A loop phenylalanine, set between a threonine and a histidine, stands out in a largely acidic site on bacterial endonuclease MutS2. The target sequence, which may represent a single domain, was: MERKNQDNSFSDEIILPIEDSIDLHTFHPGDIPEVVEEYLYECIRLNYKEVRIIHGRGKGYQRAVVHKILAQHPQVLSFQDAPYERGGWGAAVVRLKIK

The starting design was a helical minibinder of 63 residues: PWSRRERRKAILAMIRVSSAKHSLPPEERRERIVRFFEENGLSESALRYVLGWQEAVLRRLAQ

Co-folded model of the target and the binder:
Amino acid sequence: MERKNQDNSFSDEIILPIEDSIDLHTFHPGDIPEVVEEYLYECIRLNYKEVRIIHGRGKGYQRAVVHKILAQHPQVLSFQDAPYERGGWGAAVVRLKIK
Amino acid sequence: PWSRRERRKAILAMIRVSSAKHSLPPEERRERIVRFFEENGLSESALRYVLGWQEAVLRRLAQ
Repeated sequence: MERKNQDNSFSDEIILPIEDSIDLHTFHPGDIPEVVEEYLYECIRLNYKEVRIIHGRGKGYQRAVVHKILAQHPQVLSFQDAPYERGGWGAAVVRLKIK
Repeated sequence: PWSRRERRKAILAMIRVSSAKHSLPPEERRERIVRFFEENGLSESALRYVLGWQEAVLRRLAQ
């Protein structure tokens, strides 16, 4: 099979769709900033207005890391803890600036 | 060591698996990961890393 162009965004979405929530607990903590940045980039490209990032409750270390990234991100309009029924402070609901 | 593009695409594959809300049978998920790597022209080394990660995740969830 012939190799595709490097930018295969359409094919990527058919093969492994990105959805509007992500569970971070399986990632190595050191990778979390890169994972969050790449996830947000893809969600903005796909015109998701709102996404949910599930980081877990624990001692709040992952929440703090995620919140720092969100506060610094130029295309994040706002973020807040999820409603109690959607994970509470174990997840962040993020509103994105899209086009 | 992987190229920057290859590392980014491997991370994207893991992100896409972690963002999915619906459950795919493990065999189908593996096939989609393989196809993702083939369509993006990524190395077998990066593919084996992502497949190993996916299997470890599934093993933990089955416990």

Every structure and binding effect described here was computed, not measured. Each step made one swap in the parent, meaning the best binder design up to that point.

Step 1 made the swap Ile15→Leu in helix 1, where the isoleucine lay against target Ile22, Val35, Glu38 and Tyr39. Predicted affinity was compromised, and the starting design remained the parent. The variant could not be placed reliably on the target. Since the two side chains are isomers, this pocket probably distinguishes shape as well as hydrophobicity.

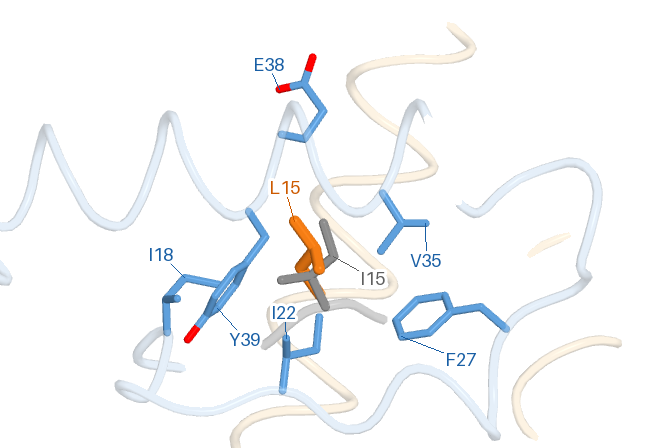
Ile15→Leu beside target Ile22, Val35, Glu38 and Tyr39, with the old side chain gray, the new one orange and target residues blue. Throughout, dashed lines are the polar contacts of just the one model drawn; the discussion ignores those that don't recur across predictions.

Step 2, Phe36→Asn, replaced a helix 2 ring that rested on target Asp12 and Leu16. The variant was modelled as a far worse binder than the parent and was dropped. No dependable complex emerged, perhaps because a small amide cannot cover this target loop as a phenyl ring does.

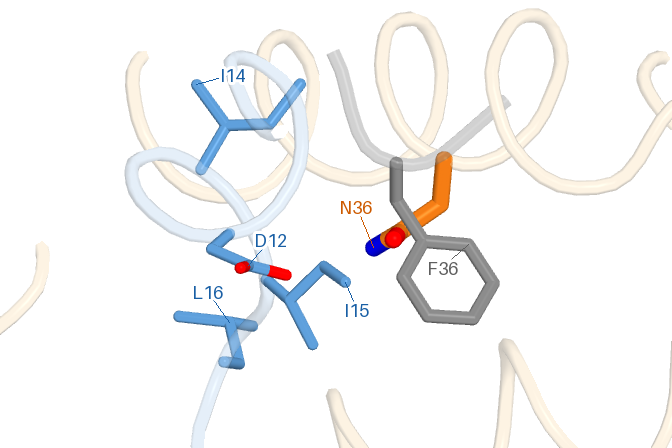
Phe36→Asn with target Asp12, Ile14, Ile15 and Leu16.

Step 3, Ser19→Thr, altered a loop serine that touched target Ile22 and hydrogen-bonded to the backbone of target Glu19. Our calculations indicated that the swap was roughly neutral toward complex formation, and it was not kept. Threonine preserved both contacts, bonded to the target's Pro17 backbone and packed against its Glu19, Ser21 and Tyr39. The extra methyl apparently fitted without adding a net benefit.

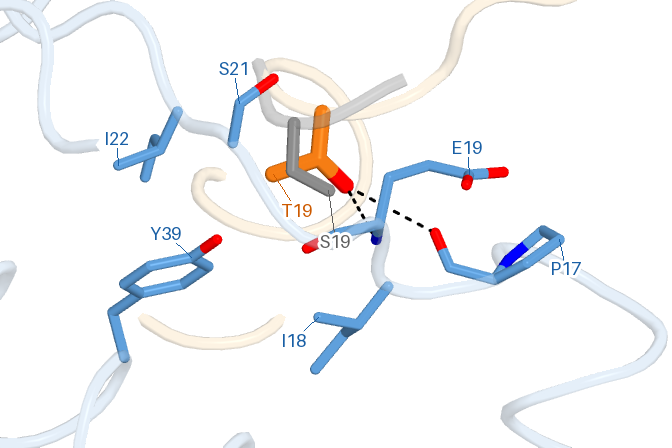
Ser19→Thr among target Pro17, Glu19, Ser21, Ile22 and Tyr39.

Step 4, Ile15→Ala, returned to the residue seated among target Ile22, Val35, Glu38 and Tyr39. Expected affinity sank far below that of the parent, which was retained. No binding mode was well defined. A lone methyl presumably left much of the pocket empty, consistent with a larger penalty than leucine incurred.

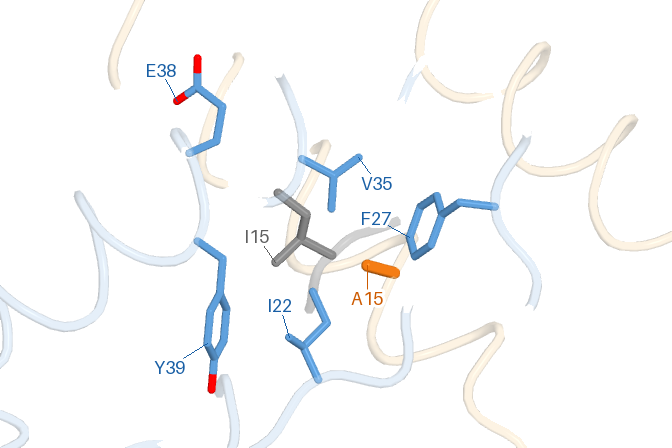
Ile15→Ala facing target Ile22, Val35, Glu38 and Tyr39.

Step 5, Arg5→Lys, changed a helix 1 residue with no stable target contact. Predicted affinity was essentially unaltered, and the parent stood. Lysine likewise found no lasting partner, suggesting that the choice between these cations matters little outside the interface.

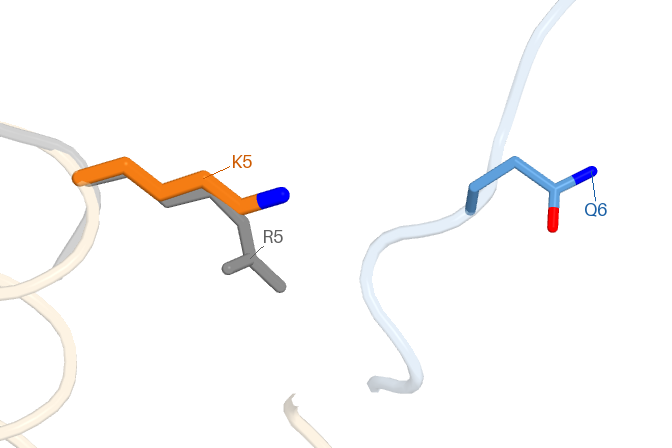
Arg5→Lys with target Gln6.

Step 6, Ser18→Lys, involved a helix 1 serine that lay against target Ile22 and Phe27 and shared a main-chain hydrogen bond with target Asp23. The variant was predicted to bind worse than the parent and was discarded. Its placement was uncertain. Although a cation might suit an acidic target, lysine may be too long where the backbones approach so closely.

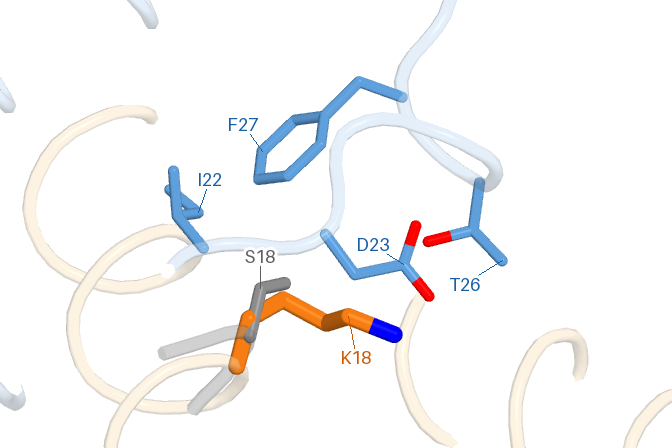
Ser18→Lys near target Ile22, Asp23 and Phe27.

Step 7, Arg8→Tyr, replaced a helix 1 arginine that leaned on target Glu38 and formed salt bridges with it and target Glu42. Our calculations indicated that the swap strongly disfavored complex formation, so arginine stayed. The variant had no reliable bound arrangement. A rigid, neutral ring cannot form those salt bridges and may also have fitted poorly against the target helix.

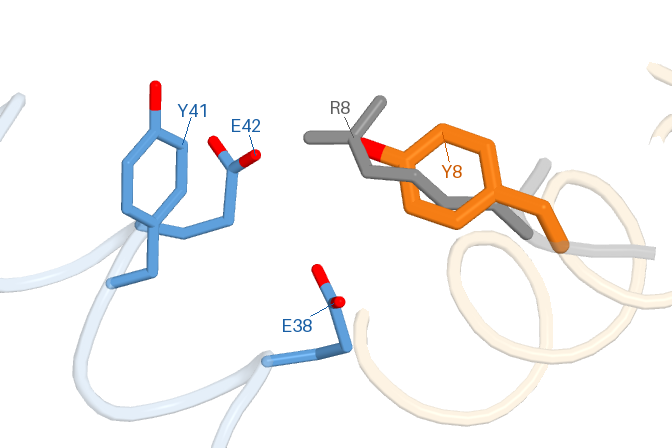
Arg8→Tyr opposite target Glu38, Tyr41 and Glu42.

Step 8, Met14→Asn, changed the helix 1 methionine lying on target Phe27. Computed affinity fell below the parent's, and the swap was set aside. The complex was poorly defined, but a short polar side chain is plausibly a weaker partner for an aromatic ring than a flexible thioether.

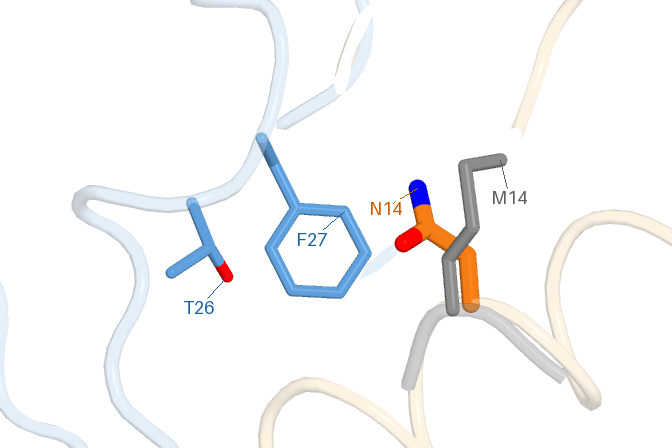
Met14→Asn beside target Thr26 and Phe27.

Step 9, Ala13→Gly, removed a helix 1 methyl that only grazed target Leu16. Predicted affinity was compromised, and alanine was retained. No trustworthy placement was found. With so little contact at stake, the likelier cause was glycine's tendency to loosen a helix.

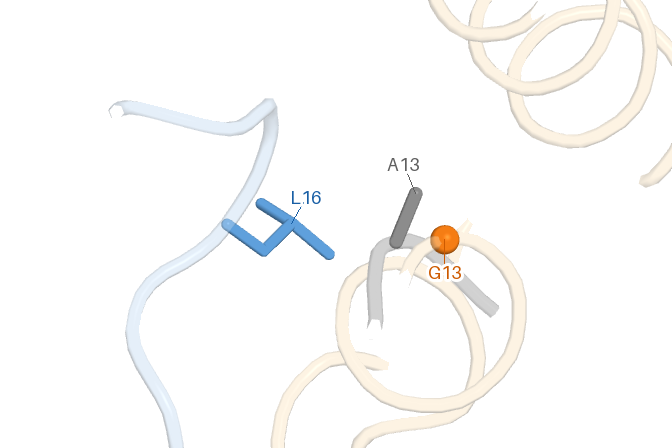
Ala13→Gly with target Leu16.

Step 10, Arg8→Lys, revisited the arginine paired with target Glu38 and Glu42. The variant was modelled as about as good a binder as the parent and did not replace it. Lysine kept the packing and salt bridge with Glu38 but lost the bridge to Glu42. Together with the tyrosine result, this suggested that a flexible cation reaching Glu38 was sufficient.

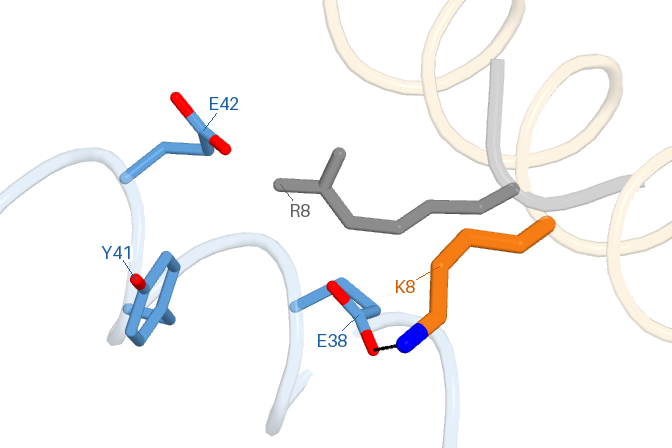
Arg8→Lys opposite target Glu38, Tyr41 and Glu42.

Step 11, Arg7→Thr, exchanged the helix 1 arginine salt-bridged to target Glu34. By our calculations the swap disfavored complex formation, and it was dropped. The bound geometry was unresolved. Threonine has neither the charge nor the reach for that ion pair, which probably accounted for the loss.

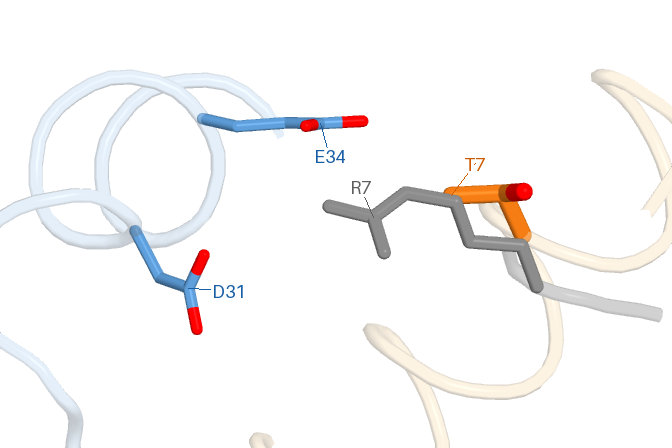
Arg7→Thr near target Asp31 and Glu34.

Step 12, Leu12→Phe, enlarged a helix 1 residue packed against target Glu42. Expected affinity dropped far below the parent's, so leucine stayed. No convincing complex was obtained. The broader, stiffer ring may have been too bulky for the space between the binder and target helices.

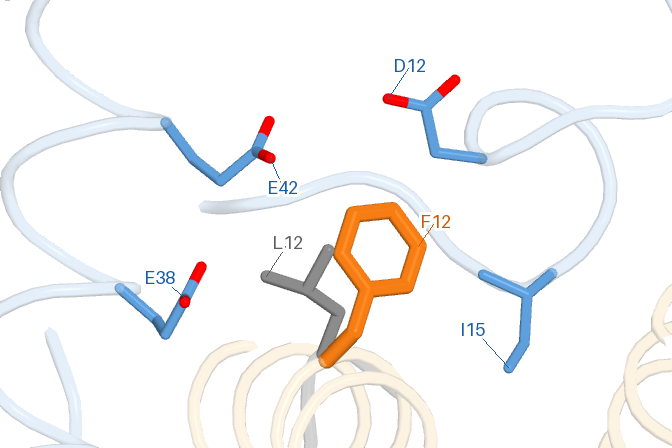
Leu12→Phe among target Asp12, Ile15, Glu38 and Glu42.

Step 13, Ala13→Thr, again changed the alanine that brushed target Leu16. Predicted affinity was about unaltered, and the parent was kept. Threonine made no persistent contact, and the binder shifted. Its Arg7, Ile15 and Arg16 gained packing, while the salt bridges from its Arg8 to target Glu42 and its Lys9 to target Asp12 were among the losses. These changes may have offset one another.

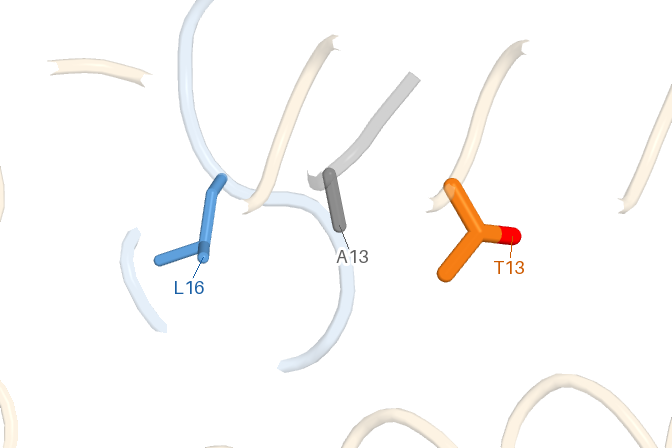
Ala13→Thr with target Leu16.

Step 14, Phe36→Asp, put a carboxylate in place of the ring on target Asp12 and Leu16. The variant was a worse predicted binder than the parent and was discarded. Aspartate held no steady contact, and binder Lys9 and Arg16 lost their interactions with target Asp12, although binder Ala20 and Leu24 settled onto target Leu16. As with asparagine, lost nonpolar surface was the likely cost. The contacts did not explain why asparagine fared worse.

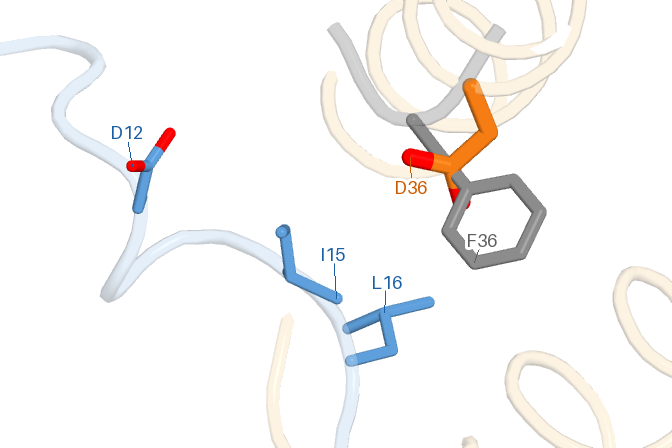
Phe36→Asp with target Asp12, Ile15 and Leu16.

Step 15, Met14→Asp, placed a charge where methionine met target Phe27. Our calculations indicated that this disfavored complex formation, and methionine was retained. Aspartate still touched the ring. Elsewhere, binder Lys21 gained a salt bridge to target Asp23, while binder Arg8 and Lys9 each lost an ion pair. Both swaps at this position suggested that Phe27 prefers a nonpolar neighbor.

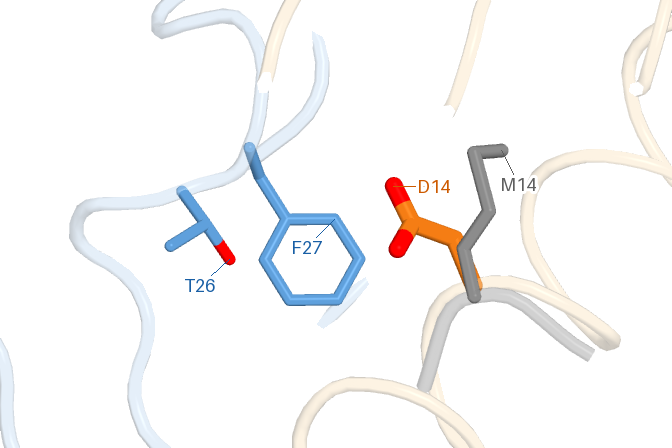
Met14→Asp beside target Thr26 and Phe27.

Step 16, Trp53→Phe, changed a helix 3 tryptophan in only marginal contact with target Thr26 and Phe27. Computed affinity rose far above the parent's, and the variant became the new parent. Phenylalanine packed against both residues, so the smaller ring probably seated on this loop better than the indole could. Binder Arg16 and Ala20 also gained packing on target Ile15 and Pro17, respectively. The improvement came despite lost salt bridges from binder Arg8 to target Glu42 and from binder Arg16 to target Glu13.

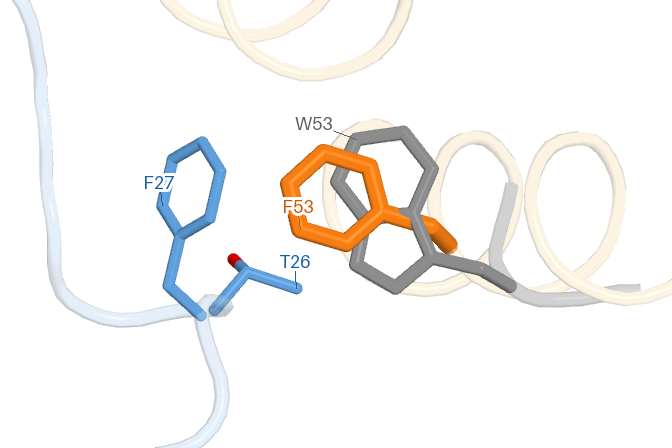
Trp53→Phe beside target Thr26 and Phe27.

Step 17, Leu24→Arg, made on the Phe53 parent, altered a loop leucine that skimmed target Leu16. Predicted affinity was effectively unaltered, and the swap was not carried forward. Arginine touched Leu16 just as lightly, and binder Arg8 regained its packing on target Glu38. The position seemed peripheral enough to accept a charge.

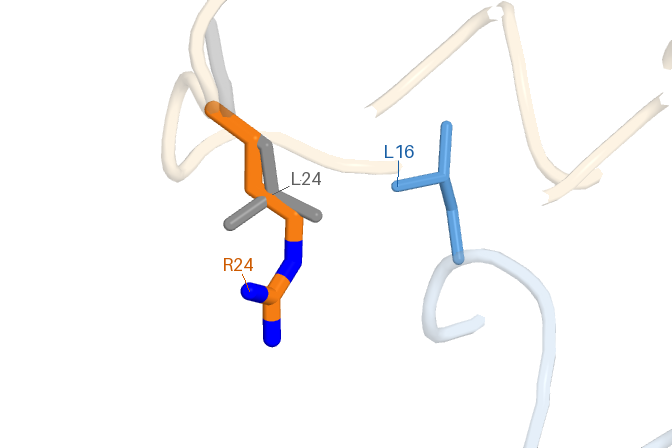
Leu24→Arg near target Leu16.

Step 18, Lys9→Leu, replaced a helix 1 lysine that had no stable target contact in this parent. The variant was modelled as a better binder and became the parent, carrying both Leu9 and Phe53. Leucine made no stable contact either. Binder Arg7 gained packing on target Glu34, as did binder Arg8 and Ile11 on target Glu38, while binder Ser18 and Ser19 lost some contacts. The benefit was presumably indirect, perhaps through a steadier helix 1, but the contacts did not establish a cause.

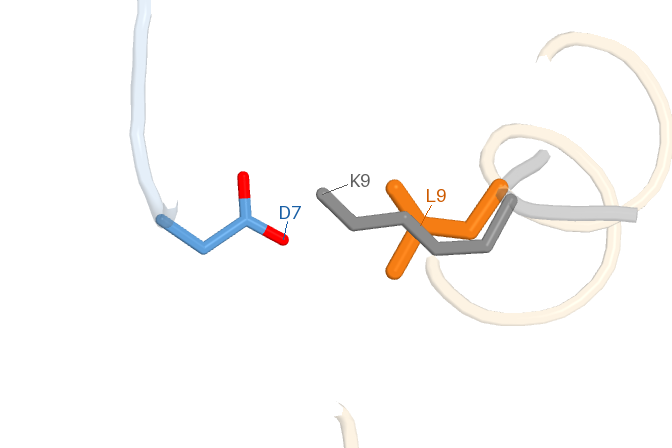
Lys9→Leu with target Asp7.

Step 19, Ser18→Asp, changed a serine that now rested on target Phe27. Our calculations indicated that the swap disfavored complex formation, and the parent stood. Aspartate kept that contact and hydrogen-bonded to the backbone of target Asp23, but lay close to the same residue's negative charge. Binder Ser19 and Ala20 also lost hydrogen bonds to target Glu19, though Ser19 gained one to its backbone. Repulsion probably contributed, and the earlier lysine result suggested that simply reversing the charge is no remedy in this close approach.

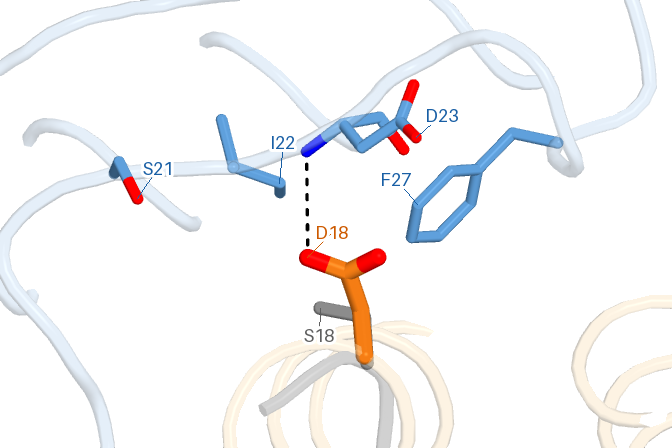
Ser18→Asp near target Ser21, Ile22, Asp23 and Phe27.

The best design overall was Lys9→Leu + Trp53→Phe, which had a confidently modelled interface and was predicted to bind far better than the starting design. Its sequence was: PWSRRERRLAILAMIRVSSAKHSLPPEERRERIVRFFEENGLSESALRYVLGFQEAVLRRLAQ

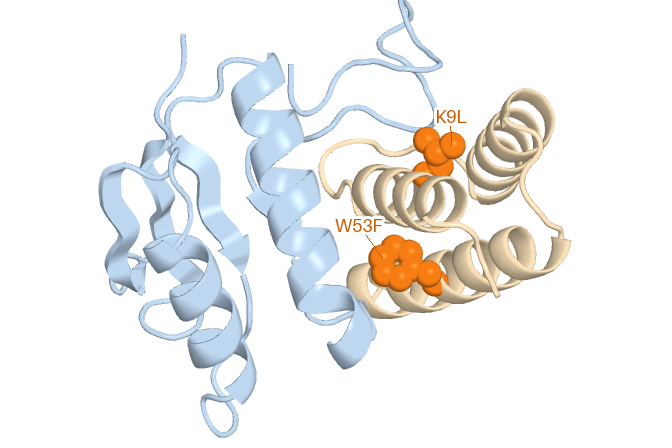
The whole final complex, with the target pale blue, the binder pale orange and the side chains from Lys9→Leu + Trp53→Phe as orange spheres.

Taken together, the predictions favored a binder with closely fitted nonpolar side chains bordered by cations. On helix 1, they favored isoleucine at position 15 for the pocket formed by target Ile22, Val35, Glu38 and Tyr39, with binder Ile11 and Leu12 alongside. Long positive side chains suited the target's acidic helix: arginine at binder position 7 for Asp31 and Glu34, and arginine or lysine at position 8 for Glu38. Two binder phenylalanines covered the target's loops, Phe36 on Ile14 and Ile15, and Phe53, which brought the largest gain, on Thr26 and Phe27. A small, neutral serine was preferred at binder position 18, as were methionine at 14 and leucine at 9, although the latter two made no steady contact in the final complex.

The predictions disfavored reshaping or shrinking binder Ile15, larger rings at positions 12 and 53, short polar residues at 14 and 36, the uncharged replacements tried at 7 and 8, either charge at 18, and glycine at 13. Added contacts alone did not ensure better predicted binding, which appeared to depend more on matching each side chain's size and chemistry to its patch of the target.